Biochemist: The site on this DUF2167 domain-containing protein from Cardiobacterium mixes leucines, valines and aromatic rings with acidic side chains and exposed backbone. How does a nanobody cover the greasy parts without burying polar groups unpaired?

The target's sequence is: MTDIATLTPPKGWKILNRTEQQTFIREHLGDTSDIIAIALPNGGDGSVFAQLSYSPVGYVDDNIPIDPTRVRQGISEDLDILNQESGLSGKDAVRWKTFAPAPKYDQASRCVEYGVELSVSGDPALNLYKMCLVRNGALILTLVGTPEDGLELSHWVITPQNDLRYERFDPKSDRRAEGNLINLLLMNRFI

The starting nanobody is: QVQLVETGGGLVQAGGSLRLSCAASGSTSSIWLNGWFRQAPGKEREFVATIIVKSGSTYYADSVKGRFTISRDNGKNMVYLQMHSLKPEDTAIYYCAAARLGFSLFSDSHWYWGQGTQVTVSS

Modelled complex:
């Protein structure tokens, strides 16, 4: 499927093969060349899914503090664009509700886990994210659904290919990411 | 998993009327918002009308208010755009669109799109 990383789903989910993945991307996600895996629950209709993306921005130094306020602001600006482009206002607008939970960096795994709960015309939606730093960028797992779907990041395993592991960075041959990217990666749509 | 197919486009004289239809098929249970967008040659795609599936609430671009009506037949998974008092500036490819619950913030798209139907309004 890919020479970047393997996504291991929990029981009750399947990883799409290459053809199925390409079809799902065209039908649900649009122009997304950075997706390396898609998973669906067995018997699902595509409204609940998981995706693994790879952002090859270069080596990201992990000593930069996460700014949840900046991440929320970036997400809220994206929602404003969605609402404006769709003509939505008032009670029907897509609205930020809360982090579920706020982003927190785990030094041992070199990953940031967080969740975003939204109101979609009064109905809850939930995105859970796990962003893991690797040698040449970041791997981003996104779980899409609602709070009632029982989504949990801890049920998923991301296994980078051995040569892509963060510790394999070679300053002689590898590029460093420019600038302070960790907060920008957490709100990817605005940059 | 969702396919949208538009019909009803065509050539019409200014002041005339057309009704566009959009048939949705596939996995439609998560669709919360339907819409019509349009793209004239050399212009960006623009919002025309949206309808909230659950409540039936509707929203319109200022340029079409009072002339266009969006509606939905929930039993048939059909979305309609009734257009009256058409003007030459309404000439465009009209796209049916649907948005699903549970969207990825790292995705470029929150919409399923149809392939479009041409509306041409002659003066």
């Amino acid at each position: 499927m890919t020479d970047i990383a393997t996504l291991t789903p929990p029981k009750g989910w399947k990883i799409l093969n290459r053809t199925e993945q390409q079809t799902f991307i065209r039908e649900h996600l649009g122009d997304t060349s950075d997706i390396i895996a898609i998973a669906l629950p067995n018997g699902g209709d595509g409204s609940v899914f998981a995706q693994l993306s790879y952002s090859p921005v270069g080596y990201v130094d992990d000593n930069i503090p996460i700014d949840p306020t900046r991440v929320r602001q970036g997400i809220s600006e994206d929602l404003d664009i969605l609402n404006q482009e769709s003509g939505l206002s008032g009670k029907d607008a897509v609205r930020w509700k809360t982090f579920a939970p706020a982003p927190k960096y785990d030094q041992a795994s070199r990953c940031v886990e967080y969740g975003v709960e939204l109101s979609v015309s009064g109905d809850p939606a939930l995105n859970l994210y796990k962003m893991c730093l690797v040698r040449n960028g970041a791997l981003i797992l996104t779980l899409v659904g609602t709070p009632e779907d029982g989504l949990e990041l801890s049920h998923w395993v991301i296994t980078p290919q051995n040569d892509l592991r963060y510790e394999r960075f070679d300053p002689k041959s590898d590029r460093r990411a420019e600038g302070n990217l960790i907060n920008l990666l957490l709100m990817n749509r605005f940059i | 998993q969702v396919q949208l197919v538009e019909t009803g486009g065509g050539l019409v004289q200014a002041g005339g009327s057309l009704r566009l239809s959009c048939a949705a098929s596939g996995s439609t249970s998560s669709i919360w918002l339907n819409g019509w967008f349009r793209q004239a040659p050399g212009k960006e795609r623009e919002f025309v009308a949206t309808i909230i599936v659950k409540s039936g609430s509707t929203y319109y671009a200022d340029s079409v208010k009072g002339r266009f009506t969006i509606s939905r037949d929930n039993g048939k998974n059909m979305v309609y755009l009734q257009m009256h008092s058409l003007k030459p500036e309404d000439t465009a490819i009209y796209y049916c669109a649907a948005a699903r619950l549970g969207f990825s913030l790292f995705s470029d798209s929150h919409w399923y799109w149809g392939q479009g139907t041409q509306v041409t309004v002659s003066s």

Structural biologist: That depends on which side chain lands where. All structures and outcomes here are computed predictions, with no binding measured. Numbering is sequential along each chain, not by an antibody scheme.

Biochemist: Take Ala99Ile/Gly102Arg, in the binder's CDR3 loop. Ala99 has no steady contact, and Gly102 grazes target Phe49 and Val144. Does this variant bind more tightly or more loosely than the start?

Structural biologist: More loosely, by prediction. Ile99 brushes target Leu82 and Ser86, while Arg102 hydrogen-bonds to target His28 and lies against Phe49. Binder Gln1 and Tyr112 lose contacts with target Glu27, so the added bulk may shift the pose. The start remains our working design.

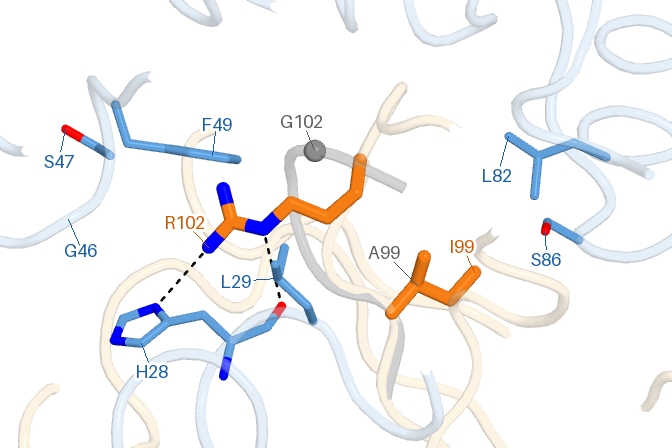
Ala99Ile/Gly102Arg near target His28, Phe49 and Leu82, with old side chains gray, new ones orange and target residues blue. Each close-up shows one of several predicted models, with close polar atoms joined by dashes; the discussion ignores those that don't recur across predictions.

Biochemist: In CDR2, Ser55 skims target Asp92; in CDR3, Ser109 skims target His28, Leu29 and Gly30. Tighter or looser after Ser55Val/Ser109Tyr?

Structural biologist: Far looser in the prediction, with no reliable pose. A tyrosine may not fit at 109, but either substitution could be responsible.

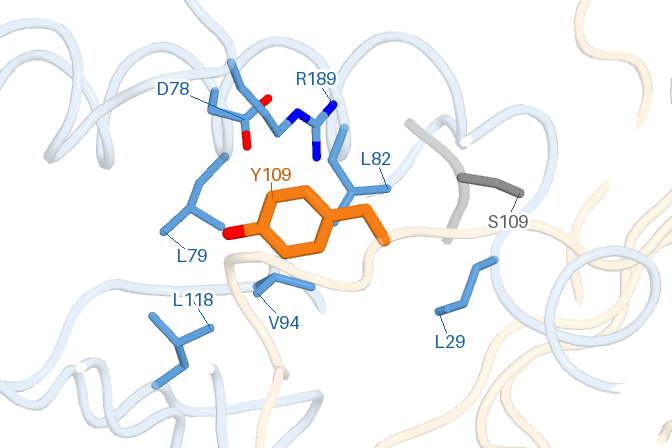
Ser109Tyr laid onto the earlier pose, near target Leu29, Leu79 and Leu82.

Biochemist: Also in CDR3, Ser104 lightly touches target Gln51, Asn127, Tyr129 and Thr142, and His110 rests on target Leu82. Is binding better with Ser104Gly/His110Asn?

Structural biologist: No, it is predicted to be worse, and the pose is uncertain. Glycine may make the loop too flexible, and asparagine offers the leucine less surface.

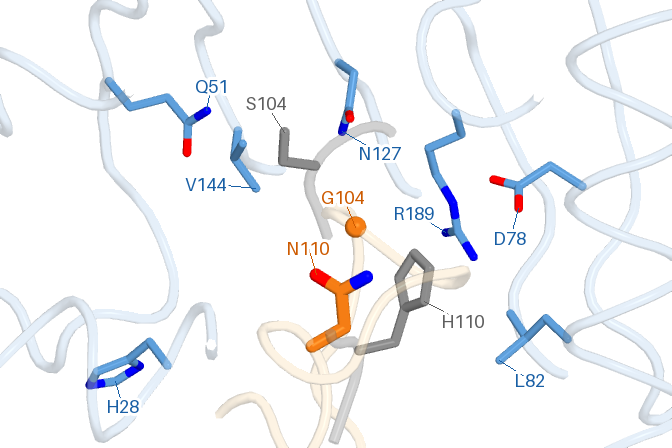
Ser104Gly/His110Asn laid onto the earlier pose, near target Gln51, Leu82 and Asn127.

Biochemist: CDR3's Phe103 sits against target Leu79 and Leu118, its backbone bonded to Asn127. How does Phe103Ile/Ser109Gly, which also strips that lightly engaged serine, compare with the working design?

Structural biologist: It is expected to bind more loosely. Gly109 gains a backbone hydrogen bond with target Leu29, but Ile103 only grazes target Phe49, Asn127 and Val144. Isoleucine probably cannot fill the ring's place.

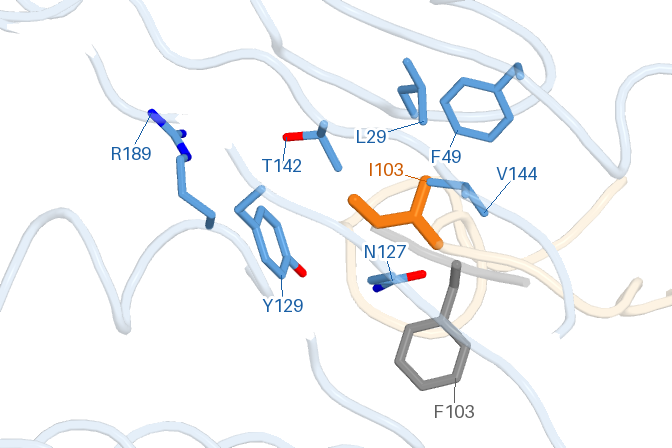
Phe103Ile near target Phe49, Asn127 and Val144.

Biochemist: CDR2's Tyr59 covers target Gly87, Leu88 and Asp92, hydrogen-bonding to the aspartate, and CDR3's Leu101 touches target Val120. Tighter or looser after Tyr59Asn/Leu101Glu?

Structural biologist: Tighter, as modelled, so this becomes the working design. Asn59 keeps only Gly87, and Glu101 just brushes target Ser47, which hardly explains a gain. CDR3 may settle better: Phe103 picks up target Val120, Leu105 reaches Leu79, and Phe106 reaches Met187.

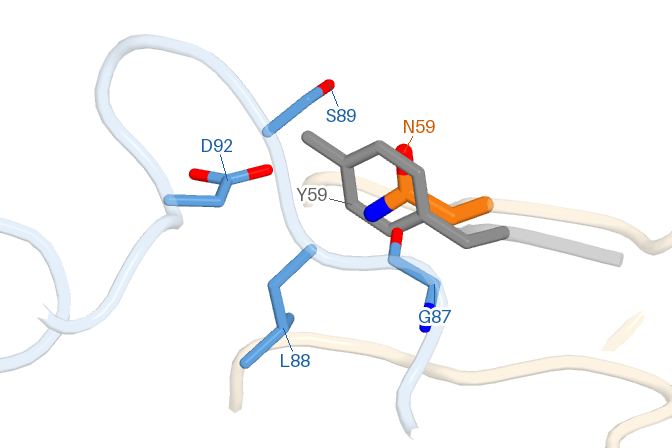
Tyr59Asn near target Gly87, Leu88 and Asp92.

Biochemist: Now Asn59 touches target Gly87, and CDR3's Phe106 lies against target Tyr129, Met187 and Asn188. Is binding better with Asn59Tyr/Phe106Pro?

Structural biologist: No, the prediction is far worse. Tyr59 recovers its contacts, but Pro106 holds nothing steadily, and neighboring Leu105 loses target Ile75, Leu79 and Val116. Proline likely distorts the loop as well as removing a ring.

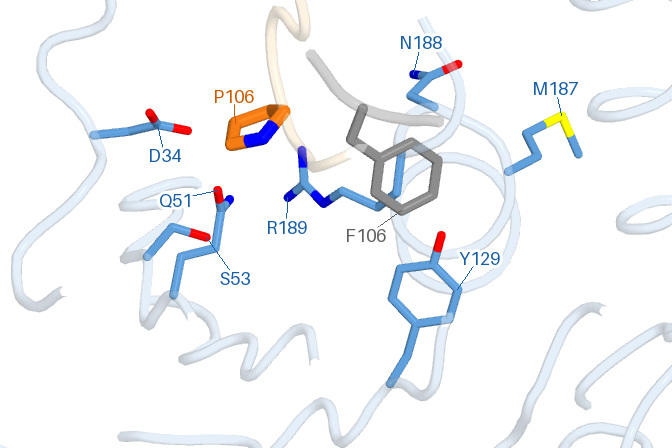
Phe106Pro near target Tyr129, Met187 and Asn188.

Biochemist: Glu101 only brushes target Ser47, and Ser109 the stretch from target His28 to Gly30. Does Glu101Gln/Ser109Val bind more tightly or more loosely?

Structural biologist: More loosely, the model suggests. Gln101 still brushes Ser47, and Val109 meets target Leu82. However, binder Phe106 loses target Tyr129 and Met187, and binder Ser107 loses its bond to the target's Leu29 backbone. The new packing may pull the loop out of position.

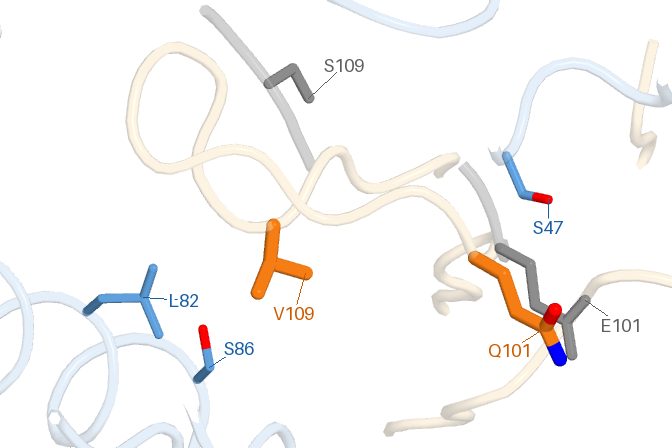
Glu101Gln/Ser109Val near target Ser47, Leu82 and Ser86.

Biochemist: Leu105 nestles among target Ile75, Leu79, Val116 and Leu118, with a backbone bond to Asn127. Tighter or looser after Leu105Ile?

Structural biologist: Neither, really, by prediction, so leucine stays. Isoleucine loses Leu79 but keeps the other contacts and packs against Asn127. This hydrophobic patch seems to accept either shape.

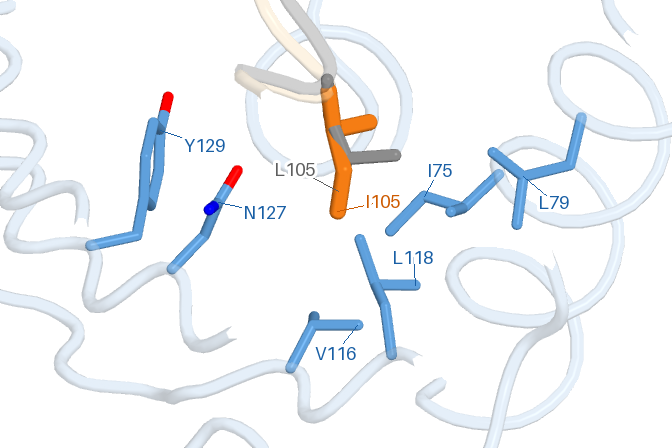
Leu105Ile among target Ile75, Leu79, Val116 and Leu118.

Biochemist: Late in CDR3, Tyr112 leans on target Glu27 and hydrogen-bonds to its backbone. Is binding better with Tyr112Arg?

Structural biologist: Yes, it is predicted to be better, and Arg112 joins the working design. It merely grazes target Arg26, so contacts do not explain the gain. A positive charge in the vicinity of Glu27 might help.

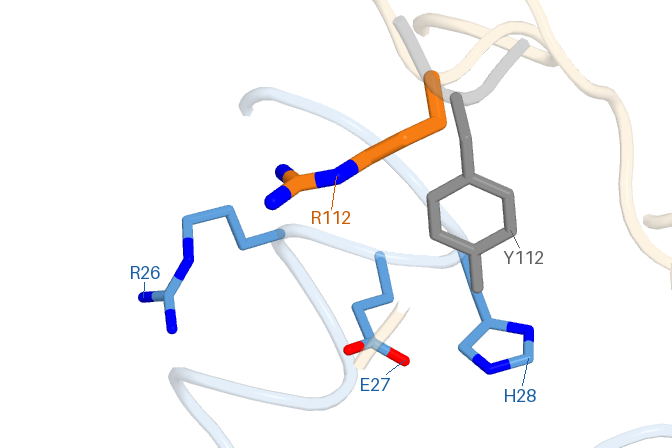
Tyr112Arg near target Arg26, Glu27 and His28.

Biochemist: Ser104 lightly touches target residues including Gln51 and Asn127, while Phe106 contacts target Ile75, Tyr129, Met187 and Asn188. How does Ser104Gly/Phe106Pro compare?

Structural biologist: It is modelled as binding far more loosely, without a dependable pose. Each substitution has appeared in a weaker variant already, and together they plausibly upset the loop's backbone.

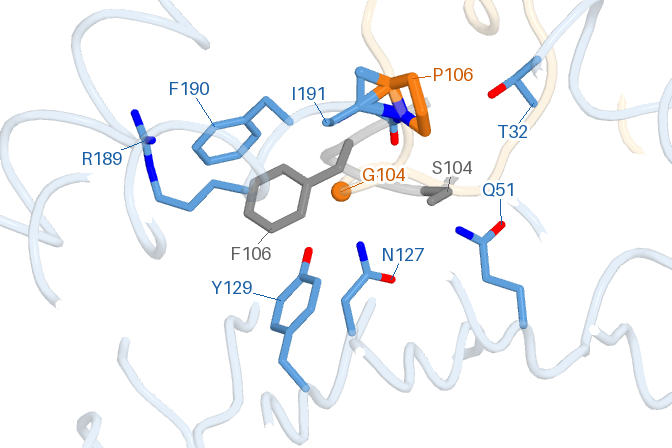
Ser104Gly/Phe106Pro near target Gln51, Asn127 and Tyr129.

Biochemist: Phe103 now contacts target Leu79, Leu82, Val94, Leu118 and Val120, and Ser109 shares a backbone bond with target Leu29. Tighter or looser after Phe103Tyr/Ser109Thr?

Structural biologist: Much looser, as computed. Tyr103 leaves that cluster and only skims target Asn127 and Val144, while Thr109 loses the backbone bond. Burying a hydroxyl among aliphatic side chains is probably costly, though threonine's branching may contribute.

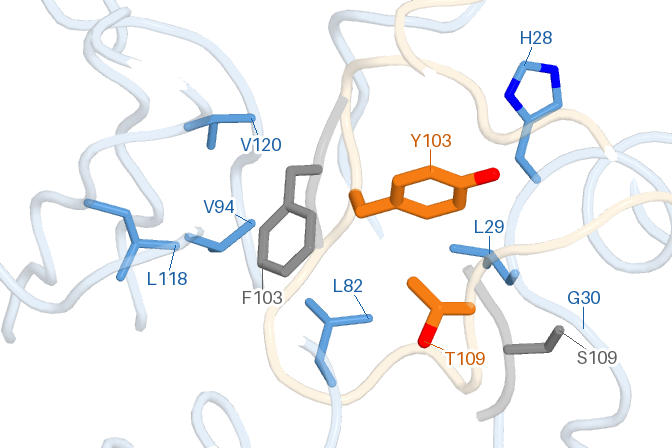
Phe103Tyr/Ser109Thr near target Leu29, Leu82, Val94 and Leu118.

Biochemist: CDR2's Ile52 touches target Asp92, Glu101 grazes target His28, Gly46 and Ser47, and Phe103 and Leu105 fill the hydrophobic patch. Is binding better with Ile52Tyr/Glu101Leu/Phe103Val/Leu105Val?

Structural biologist: No, it is predicted to be far worse, with no trustworthy pose. The valines may underfill the patch, but four simultaneous substitutions prevent assigning blame.

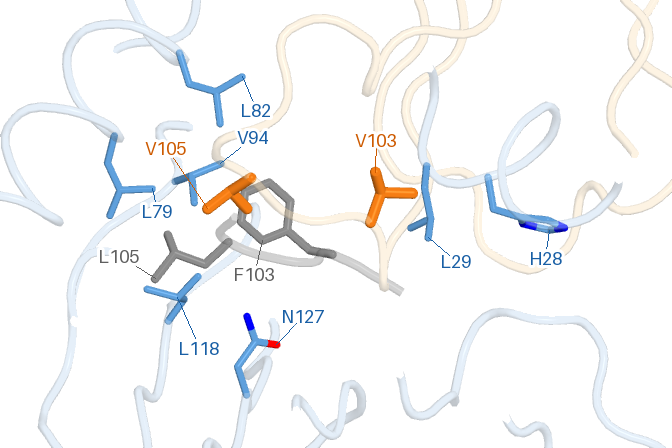
Phe103Val/Leu105Val near target Leu79, Leu82 and Leu118.

Biochemist: Phe103Asn/Ser104Thr replaces that same buried ring and the serine beside target Asn127. More tightly bound or more loosely?

Structural biologist: Far more loosely in the model, again with an uncertain pose. A small polar amide is presumably a poor match for leucines and valines.

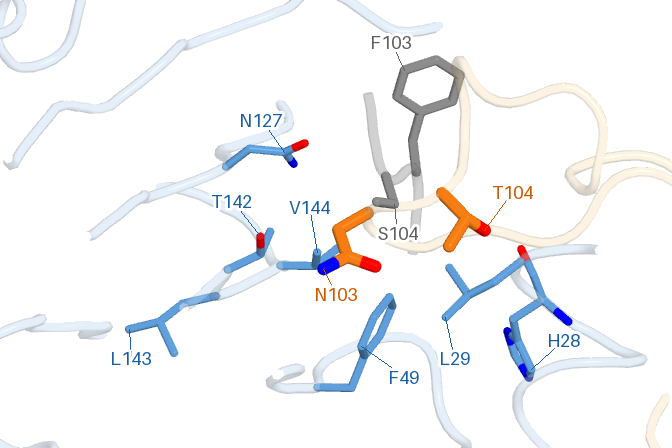
Phe103Asn/Ser104Thr laid onto the earlier pose, near target Phe49, Asn127 and Thr142.

Biochemist: Asn59 touches target Gly87, Gly102 and Ser104 skim target Phe49 and Val144 among others, and Phe106 lies against target Ile75, Tyr129, Met187 and Asn188. Tighter or looser after Asn59Tyr/Gly102Arg/Ser104Asn/Phe106Tyr?

Structural biologist: Much tighter, by prediction, and all four enter the working design. Tyr59 regains target Leu88 and Asp92, and Arg102 lies along target Ser47, Gly145 and Thr146. Asn104 hydrogen-bonds to target Tyr129 and packs against Thr142. Tyr106 keeps aromatic contact with Tyr129 and adds a hydrogen bond to target Tyr114.

These polar groups find partners, which likely helps, but no substitution can take the credit alone. Tyr59 and Arg102 also appeared in weaker variants, so context seems to matter.

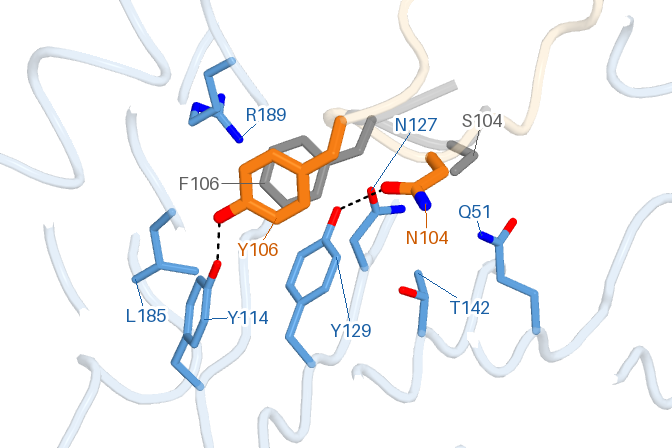
Ser104Asn/Phe106Tyr near target Tyr114, Tyr129 and Thr142.

Biochemist: In CDR1, Ser27 grazes target His28, and Ser29 grazes target Asp45. Is binding better with Ser27Thr/Ser29His?

Structural biologist: No, it is predicted to be about the same, so the serines stay. Thr27 has no steady contact, while His29 touches both target residues and bonds to Asp45's backbone. At this edge, new contacts may only repay the cost of displacing water.

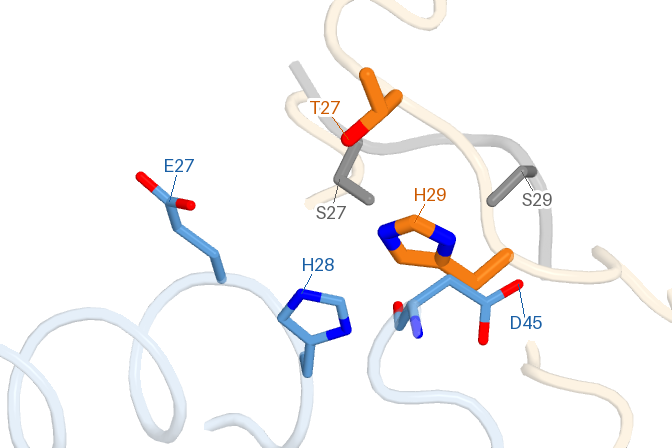
Ser27Thr/Ser29His near target Glu27, His28 and Asp45.

Biochemist: Neither Gly26 in CDR1 nor Ala99 in CDR3 steadily touches the target. How does Gly26Val/Ala99Ile compare?

Structural biologist: It is expected to bind more tightly and becomes the working design. Val26 makes no steady contact, and Ile99 only brushes target Leu82 and Ser86. Binder Trp111 switches its hydrogen bond from target Ser86 to Glu85, and binder Ser57 bonds to target Asp92. The effect may be indirect, through loop shape, and Ile99 did not bring a gain in its earlier pairing.

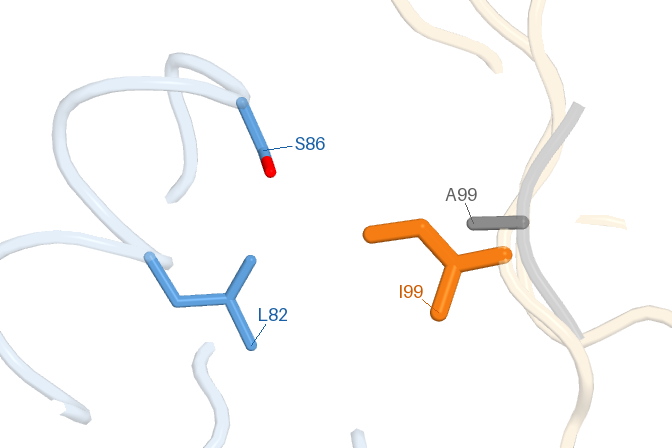
Ala99Ile near target Leu82 and Ser86.

Biochemist: Arg102 lies along target Ser47, Gly145 and Thr146, and CDR3's Trp111 rests on target Ser86 while bonding to Glu85. Tighter or looser after Arg102Val/Trp111Val?

Structural biologist: Far looser, as predicted. Val102 touches target Ser47 and Phe49, Val111 holds nothing steadily, and binder Arg100 loses target Gly46 and Phe49. Valine probably lacks the reach and hydrogen bonding of the side chains it replaces.

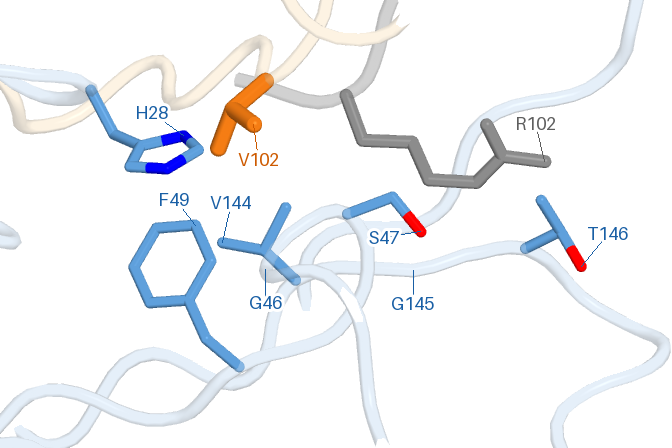
Arg102Val near target Ser47, Phe49, Gly145 and Thr146.

Biochemist: Which design comes out best overall?

Structural biologist: The one carrying Gly26Val/Ala99Ile/Leu101Glu/Gly102Arg/Ser104Asn/Phe106Tyr/Tyr112Arg, with Tyr59 restored. It is predicted to bind far better than the start, with a confidently modelled interface.

Its sequence is: QVQLVETGGGLVQAGGSLRLSCAASVSTSSIWLNGWFRQAPGKEREFVATIIVKSGSTYYADSVKGRFTISRDNGKNMVYLQMHSLKPEDTAIYYCAAIRERFNLYSDSHWRWGQGTQVTVSS

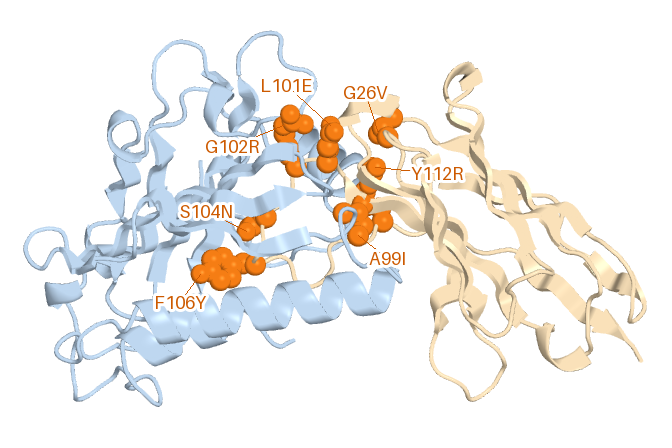
The final complex, with the target pale blue, the binder pale orange and side chains that differ from the start as orange spheres.

Biochemist: So what does this target want from a binder?

Structural biologist: The predictions favor a CDR3 with a hydrophobic center and polar groups paired around it. That means phenylalanine at 103 and leucine or isoleucine at 105, against the patch containing target Leu79, Leu82 and Leu118, with backbone bonds to Asn127. Alongside, they favor Asn104 and Tyr106 bonding to the target's tyrosines, arginines at 102 and 112, and Trp111 by target Glu85. Binder Trp32, Ile52 and Tyr59 cover target Leu88, while binder Lys54 pairs with target Asp123.

They disfavor smaller or more polar replacements for Phe103, glycine at 104, proline at 106 and replacing Ser109, although all those changes came in combinations. Only Tyr112Arg improves the prediction as a lone substitution, so the rest are best treated as a set that fits together.